# Designing a nanobody against a DUF1064 protein

The surface covered by this nanobody was a patch of beta strands and neighboring loops on a DUF1064 domain-containing protein from unclassified Acidithiobacillales. It offered aromatic and aliphatic side chains for packing, charged groups, and exposed backbone for hydrogen bonding. None of the binders described here was made or assayed, so all structures and binding effects are predictions.

Target sequence: MKKKGPRVRNPRRKPDRYQNIEKHKHPDGTVCDSKRELKRYEELLLMQRAGVIRDLTVHPRYAITIGGTPIKIRSAGYPNGRHLTYVADFEYHDLERSKLVIEDVKMQSGFRTEVYKIKKALMEAMGYAITEY

Starting nanobody: QVQLQESGGGLVQPGGSLRLSCAASGSGFTIRGMGWYRQAPGKQREQVATIYSSGLIEYADSVKGRFTISRDNAKNTVYLQMNSLKPEDTAVYYCNAFSRDRDGINQGSWGQGTQVTVSS

A model of the two together, with the target as the first chain:
């Protein structure tokens, strides 16, 4: 889950920007949120090329609902609300298990926000199995 | 918003067959998969079968070889052929649709359920 923190504008545009891109960006242009996520993405691409998985999607978004009704969050910038969503790291079809997989890569730090924990619990209550890798 | 219309439930003797149907309607979405879940009294809802637009099919282990899911893409309709029915197949069967809206957001939708009872 990405935090909406203050956007830190670099007062001087320096090479740091391109180095961060190189650490978390795959040569195909896909941007991952961490080195662990990028490594997993590369593994999944190899599995897809080998025909073990199919339809790999990065950062898929899922509506969180109660009783089938999407929950909306209202704020000053969204007076009519925007949908509450869960964003996983990956989604793919596991061809050997004949299963749709929704996958999150675990943070090595162990840090999880309360918002993340709640959203994951809601996804599970809606019948989505979330695989933590 | 996806709307789901189920039919085909009923009472049947052990060893019998039933065919469930579920039609999806509505606009503003792409169907990514449709299928069936069931819930027996006192149990959690469990997946029975799902057919995805990619052609992938999932079955619960308990129904493999007895149940067959199929679809008619022109009608946005899926069918569950249930053969060799057993008393433990007794449950409310719910149609499920997994869809994606114009904004790329995935969503699950549920039907109202249809009762299947397998009893002598």
């Amino acid at each position: 889950m990405k935090k909406k923190g203050p956007r830190v504008r670099n007062p001087r545009r320096k090479p740091d920007r391109y180095q961060n891109i190189e650490k978390h960006k795959h040569p195909d242009g896909t941007v991952c949120d961490s080195k662990r996520e990028l490594k997993r993405y590369e593994e999944l691409l190899l599995m897809q090329r080998a025909g073990v998985i199919r339809d790999l999607t990065v950062h898929p978004r899922y509506a969180i609902t109660i009783g089938g009704t999407p929950i909306k969050i209202r704020s000053a910038g969204y007076p009519n609300g925007r949908h509450l969503t869960y964003v996983a790291d990956f989604e793919y079809h596991d061809l050997e298990r004949s299963k749709l997989v929704i996958e999150d890569v675990k943070m090595q730090s162990g840090f999880r926000t309360e918002v993340y924990k709640i959203k994951k619990a809601l996804m599970e209550a809606m019948g989505y199995a979330i695989t933590e890798y | 918003q996806v709307q789901l219309q189920e039919s085909g439930g009923g009472l049947v003797q052990p060893g019998g067959s039933l065919r469930l149907s579920c039609a999806a309607s509505g606009s503003g979405f792409t169907i990514r998969g449709m299928g069936w879940y069931r819930q027996a009294p006192g149990k959690q809802r469990e997946q029975v079968a799902t057919i995805y637009s990619s052609g992938l099919i999932e079955y619960a282990d308990s129904v493999k070889g007895r149940f067959t899911i199929s679809r008619d893409n022109a009608k946005n309709t899926v069918y569950l052929q249930m053969n060799s029915l057993k008393p433990e197949d007794t449950a409310v069967y719910y149609c499920n649709a997994f869809s994606r809206d114009r904004d790329g957001i995935n969503q699950g939708s549920w039907g109202q359920g249809t009762q299947v009872t397998v009893s002598s």

Each mutant was built from, and compared with, the best design so far, called the reference. Residues are numbered sequentially along each chain, with no antibody numbering scheme.

1. L56Y, in CDR2, came out behind the starting design in the prediction. The binder's Leu56 had rested against the target's His93, Ser98 and Lys99. Tyrosine kept His93 and reached Leu95 but gave up Ser98 and Lys99, suggesting that a long, flat ring fitted this spot less well than a branched chain.

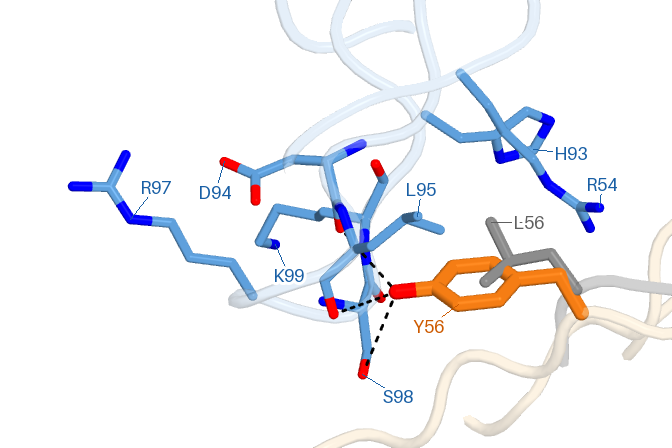
L56Y is shown with the old side chain in gray, the new one in orange, and target residues including His93, Leu95, Ser98 and Lys99 in blue. Here and below, any dashes link polar atoms that lie close in one sampled model; the text follows the consensus of the predictions, so the two can differ.

2. Y52F, also in CDR2, was predicted to be neutral and was not kept. Phenylalanine lay against the target's His93 and Leu100 just as tyrosine had. The residues differ only by a hydroxyl, so that group appeared to contribute little.

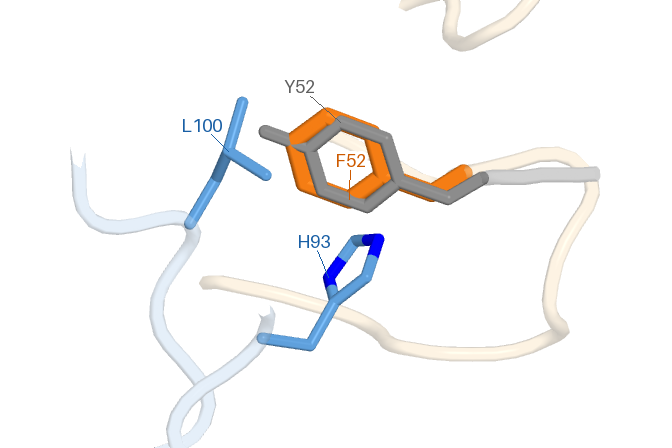
Y52F is shown beside the target's His93 and Leu100.

3. With N106W in CDR3, computed binding went down sharply. The binder's Asn106 had paired its backbone with those of the target's Arg61 and Ala63 and leaned on Tyr62. Tryptophan preserved all this but lost asparagine's side-chain hydrogen bond to the Arg61 backbone, and the binder's Asp103 lost its backbone hydrogen bond to Arg61. New contacts, from binder Arg32 to target His93 and binder Ile105 to target His83, did not compensate. A small amide probably suited this close approach between chains better than a bulky ring.

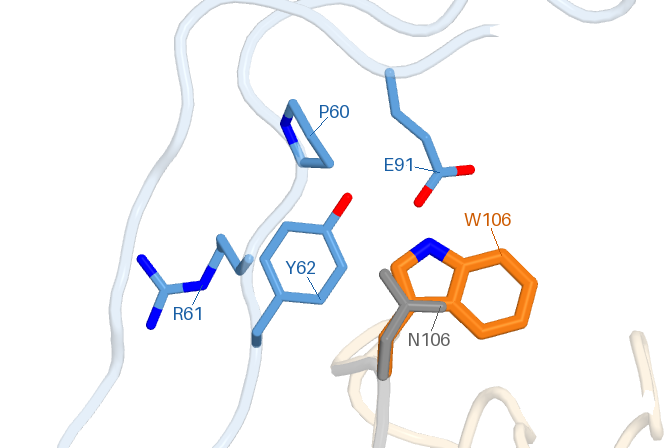
N106W appears with the target's Pro60, Arg61, Tyr62 and Glu91.

4. The CDR3 change F98P underperformed in silico. The binder's Phe98 had sat against the target's Tyr62 and Leu100, whereas the mutant docked differently, with proline against Arg61 and Val87. Proline both removes the aromatic ring and constrains the backbone, and either effect could have unsettled the original arrangement.

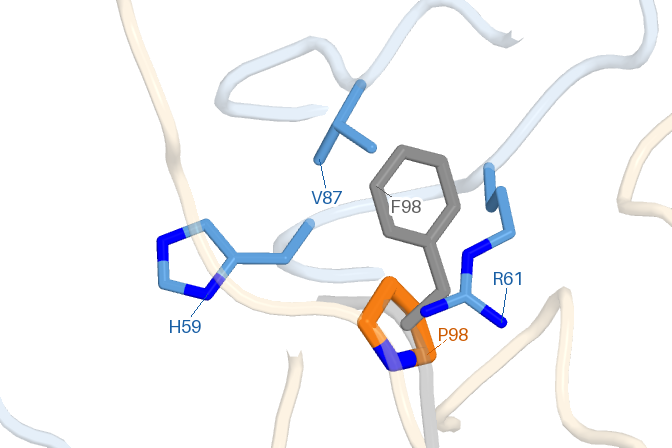
F98P is shown near the target's His59, Arg61 and Val87, with the old binder laid onto the new pose.

5. L56K was predicted to be strongly deleterious. Leucine's packing against the target's His93, Ser98 and Lys99 disappeared, and lysine only grazed Arg54 and Leu95. The binder's Ser54 also traded its backbone hydrogen bond to Arg54 for a side-chain one. Beyond the lost packing, a positive charge may have been unwelcome near the target's Arg54 and Lys99.

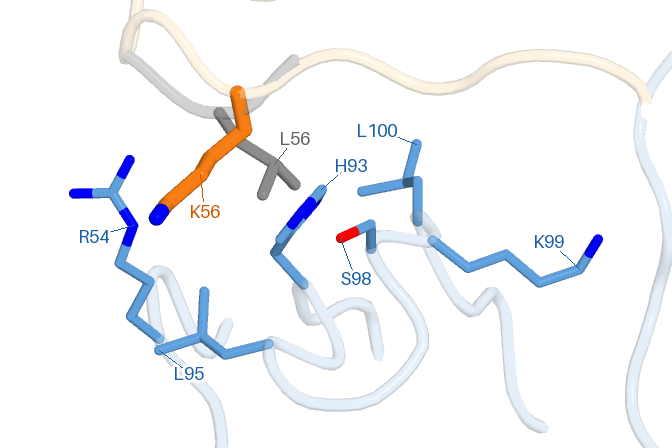
L56K is drawn among target residues including Arg54, His93, Leu95 and Lys99.

6. Q107H, in CDR3, came out ahead in the prediction and became the reference. Glutamine had only brushed the target's Ala63, Gly68, Pro70 and Tyr128. Histidine settled against Ala63, and the binder's nearby Ile105 gained contact with the target's His83. A compact ring may have seated this part of the loop better than a flexible chain.

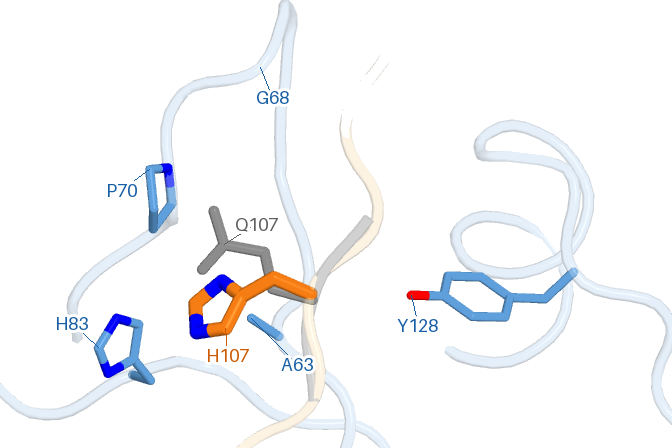
Q107H is shown with the target's Ala63, Gly68, Pro70, His83 and Tyr128.

7. I105Q, in the same loop, fell far behind the new reference in the prediction. Isoleucine had nestled among the target's Arg61, Tyr62, Ala63, His83 and Thr85. Glutamine retained part of that patch but lost His83 and Thr85, which pointed to a preference for a branched, nonpolar side chain.

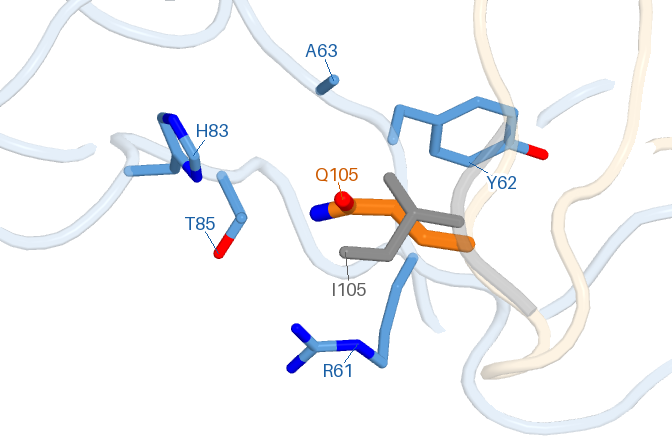
I105Q appears beside the target's Arg61, Tyr62, Ala63, His83 and Thr85.

8. I105E sent computed binding steeply down. Glutamate formed a salt bridge with the target's Arg61 and a hydrogen bond to His83, and it packed against Ala63 and His83, but isoleucine's contacts with Tyr62 and Thr85 were gone. The new polar bonds probably could not repay the lost hydrophobic packing and the cost of stripping water from a charge.

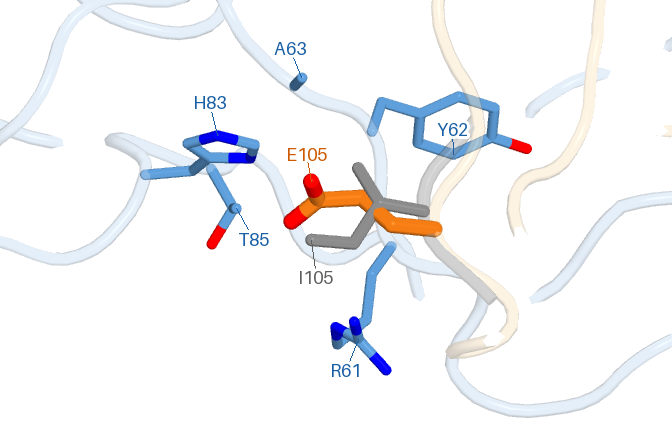
I105E is drawn with the target's Arg61, Tyr62, Ala63, His83 and Thr85.

9. Y52M underperformed the reference in silico. Methionine held on to the target's His93 but not Leu100, and the binder's Glu58 lost its hydrogen bond to the Leu100 backbone. Since phenylalanine had been tolerated, the position seemed to need the shape of a ring as well as nonpolar character.

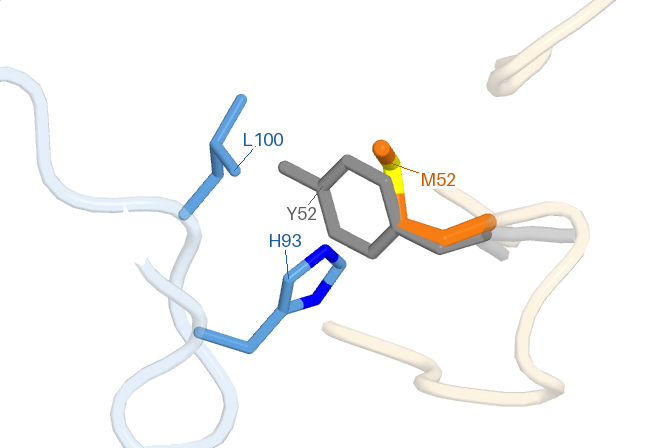
Y52M is shown next to the target's His93 and Leu100.

10. G104N, in CDR3, left computed binding about level, and glycine stayed. Either residue made only glancing contact with the target's Arg61. The backbone hydrogen bond from the binder's Asp103 to Arg61 was lost at no evident cost, so its loss was probably not the main problem in N106W.

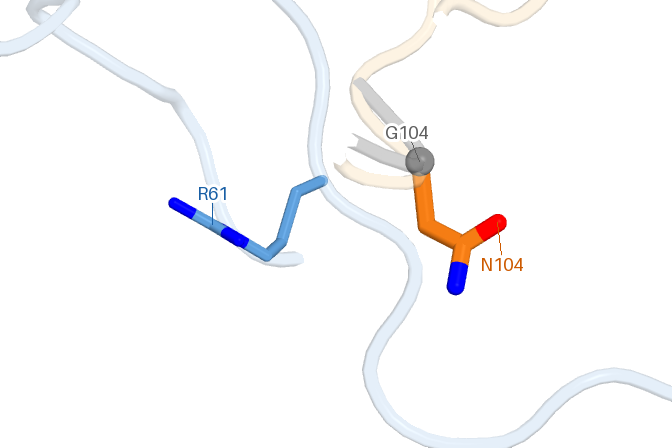
G104N appears alongside the target's Arg61.

11. G108L, in CDR3, outperformed the reference in silico and was carried forward with Q107H. Glycine had offered just a backbone hydrogen bond to the target's Tyr128. Leucine kept it and added packing against Gly127 and Tyr128, while Trp110 in the binder's framework gained a hydrogen bond to the backbone of the target's Met126. The benefit likely came from covering unused surface without sacrificing the existing bond.

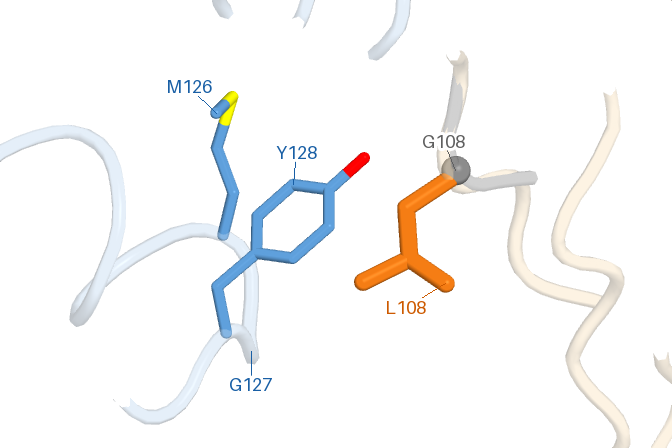
G108L is shown with the target's Met126, Gly127 and Tyr128.

12. H107Y was predicted to be neutral, so histidine remained. Tyrosine kept the contact with the target's Ala63 and extended to Pro70. Either ring appeared adequate, and the extra contact brought no clear gain.

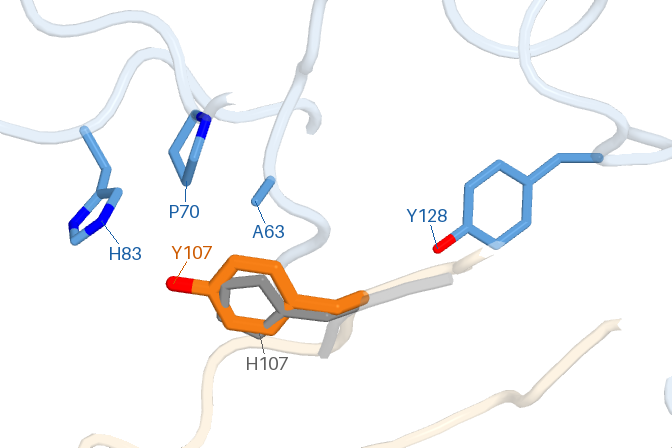
H107Y is drawn near the target's Ala63, Pro70, His83 and Tyr128.

13. With L56H, computed binding went down. Histidine kept leucine's contact with the target's Ser98 but lost His93 and Lys99, and the binder's Ser54 lost its backbone hydrogen bond to the target's Arg54. As with tyrosine, a flat and more polar side chain seemed a poor substitute for leucine.

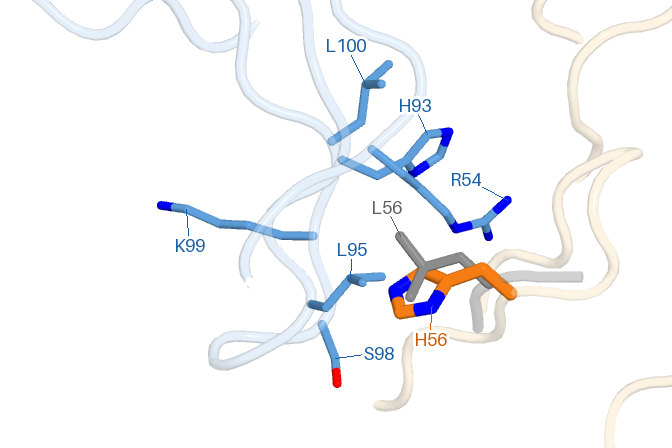
L56H appears among target residues including Arg54, His93, Ser98 and Lys99.

14. L56I came out about even in the prediction and was not adopted. Isoleucine retained the target's His93 and Ser98, and exchanged Lys99 for Arg54 and Leu95. The binder's Ser54 lost its hydrogen bonds to Arg54, so they were either minor or offset by the new packing. Of the replacements tried here, only this branched, aliphatic one matched leucine.

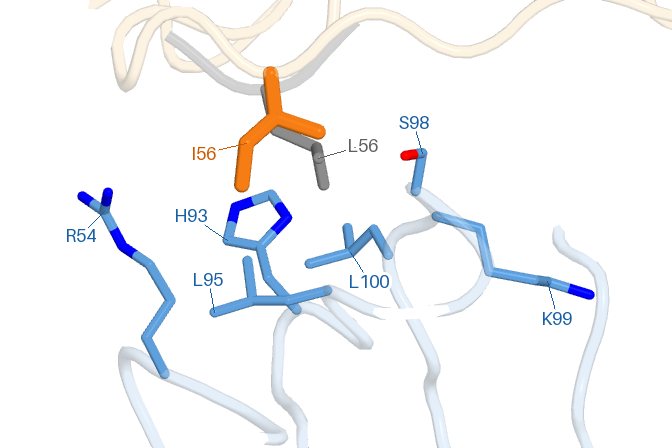
L56I is shown with target residues including Arg54, His93, Leu95 and Ser98.

15. R32L, in CDR1, was predicted to be severely deleterious. The binder's Arg32 had formed a salt bridge with the target's Glu91, which leucine cannot do. The mutant could not be placed reliably on the target, leaving its contacts unknown, but the result suggested that the charge pair helped anchor the nanobody.

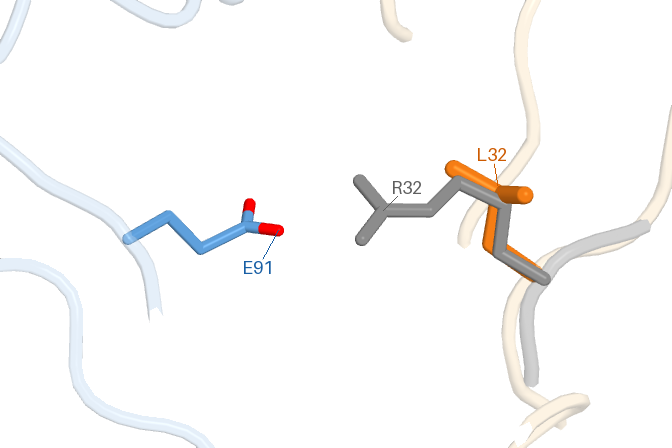
R32L is shown near the target's Glu91, with the mutant laid onto the earlier design's pose.

16. Y52S came out behind in the prediction. Where tyrosine had covered the target's His93 and Leu100, serine scarcely reached His93. The binder's Leu56 also shifted from the target's Ser98 and Lys99 to Leu95, and binder Ser54 lost its backbone hydrogen bond to target Arg54. The ring may therefore have helped position its CDR2 neighbors too.

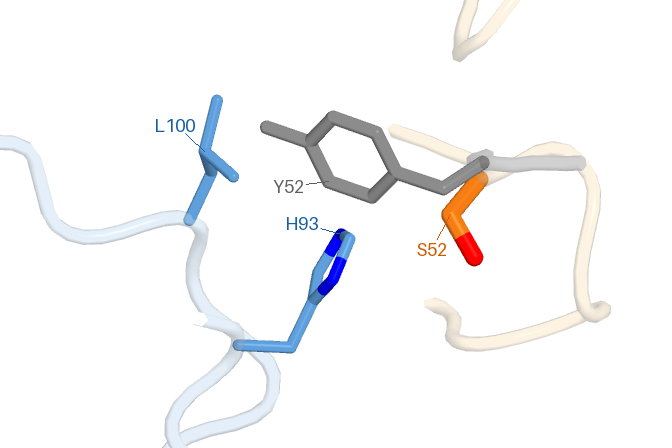
Y52S is drawn beside the target's His93 and Leu100.

The best design overall was mutant 11, which carried Q107H and G108L. It came out far ahead of the starting nanobody in the prediction, and its interface was modelled with confidence.

Final nanobody: QVQLQESGGGLVQPGGSLRLSCAASGSGFTIRGMGWYRQAPGKQREQVATIYSSGLIEYADSVKGRFTISRDNAKNTVYLQMNSLKPEDTAVYYCNAFSRDRDGINHLSWGQGTQVTVSS

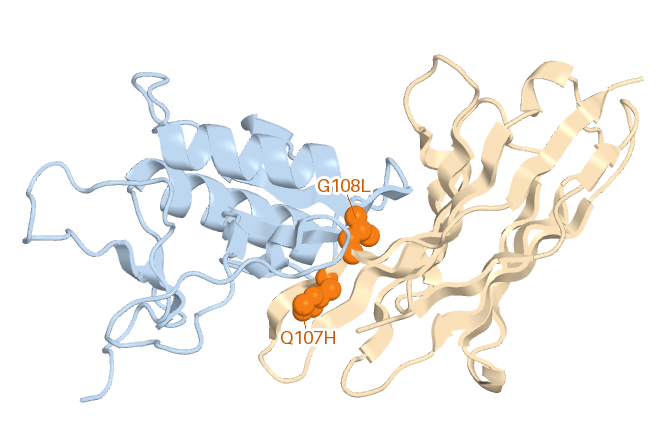
The whole final complex is shown with the target in pale blue, the binder in pale orange, and the side chains changed by Q107H and G108L as orange spheres.

For this target, the predictions favored a binder that kept its anchors in every CDR. In CDR1, that meant Arg32 opposite the target's Glu91. In CDR2, it meant an aromatic ring at position 52, tyrosine or phenylalanine, over the target's His93 and Leu100, with leucine or isoleucine at 56. In CDR3, it meant Phe98 against the target's Tyr62 and Leu100, plus hydrophobic Ile105 and small, hydrogen-bonding Asn106 along the target strand from Arg61 to Ala63.

The predicted gains came where the binder had little side-chain contact to begin with: a ring at 107 against the target's Ala63, and leucine at 108 against its Gly127 and Tyr128. The predictions argued against leucine at 32, nonaromatic residues at 52, rings or a positive charge at 56, proline at 98, tryptophan at 106, and polar or charged residues at 105, even one that formed a salt bridge.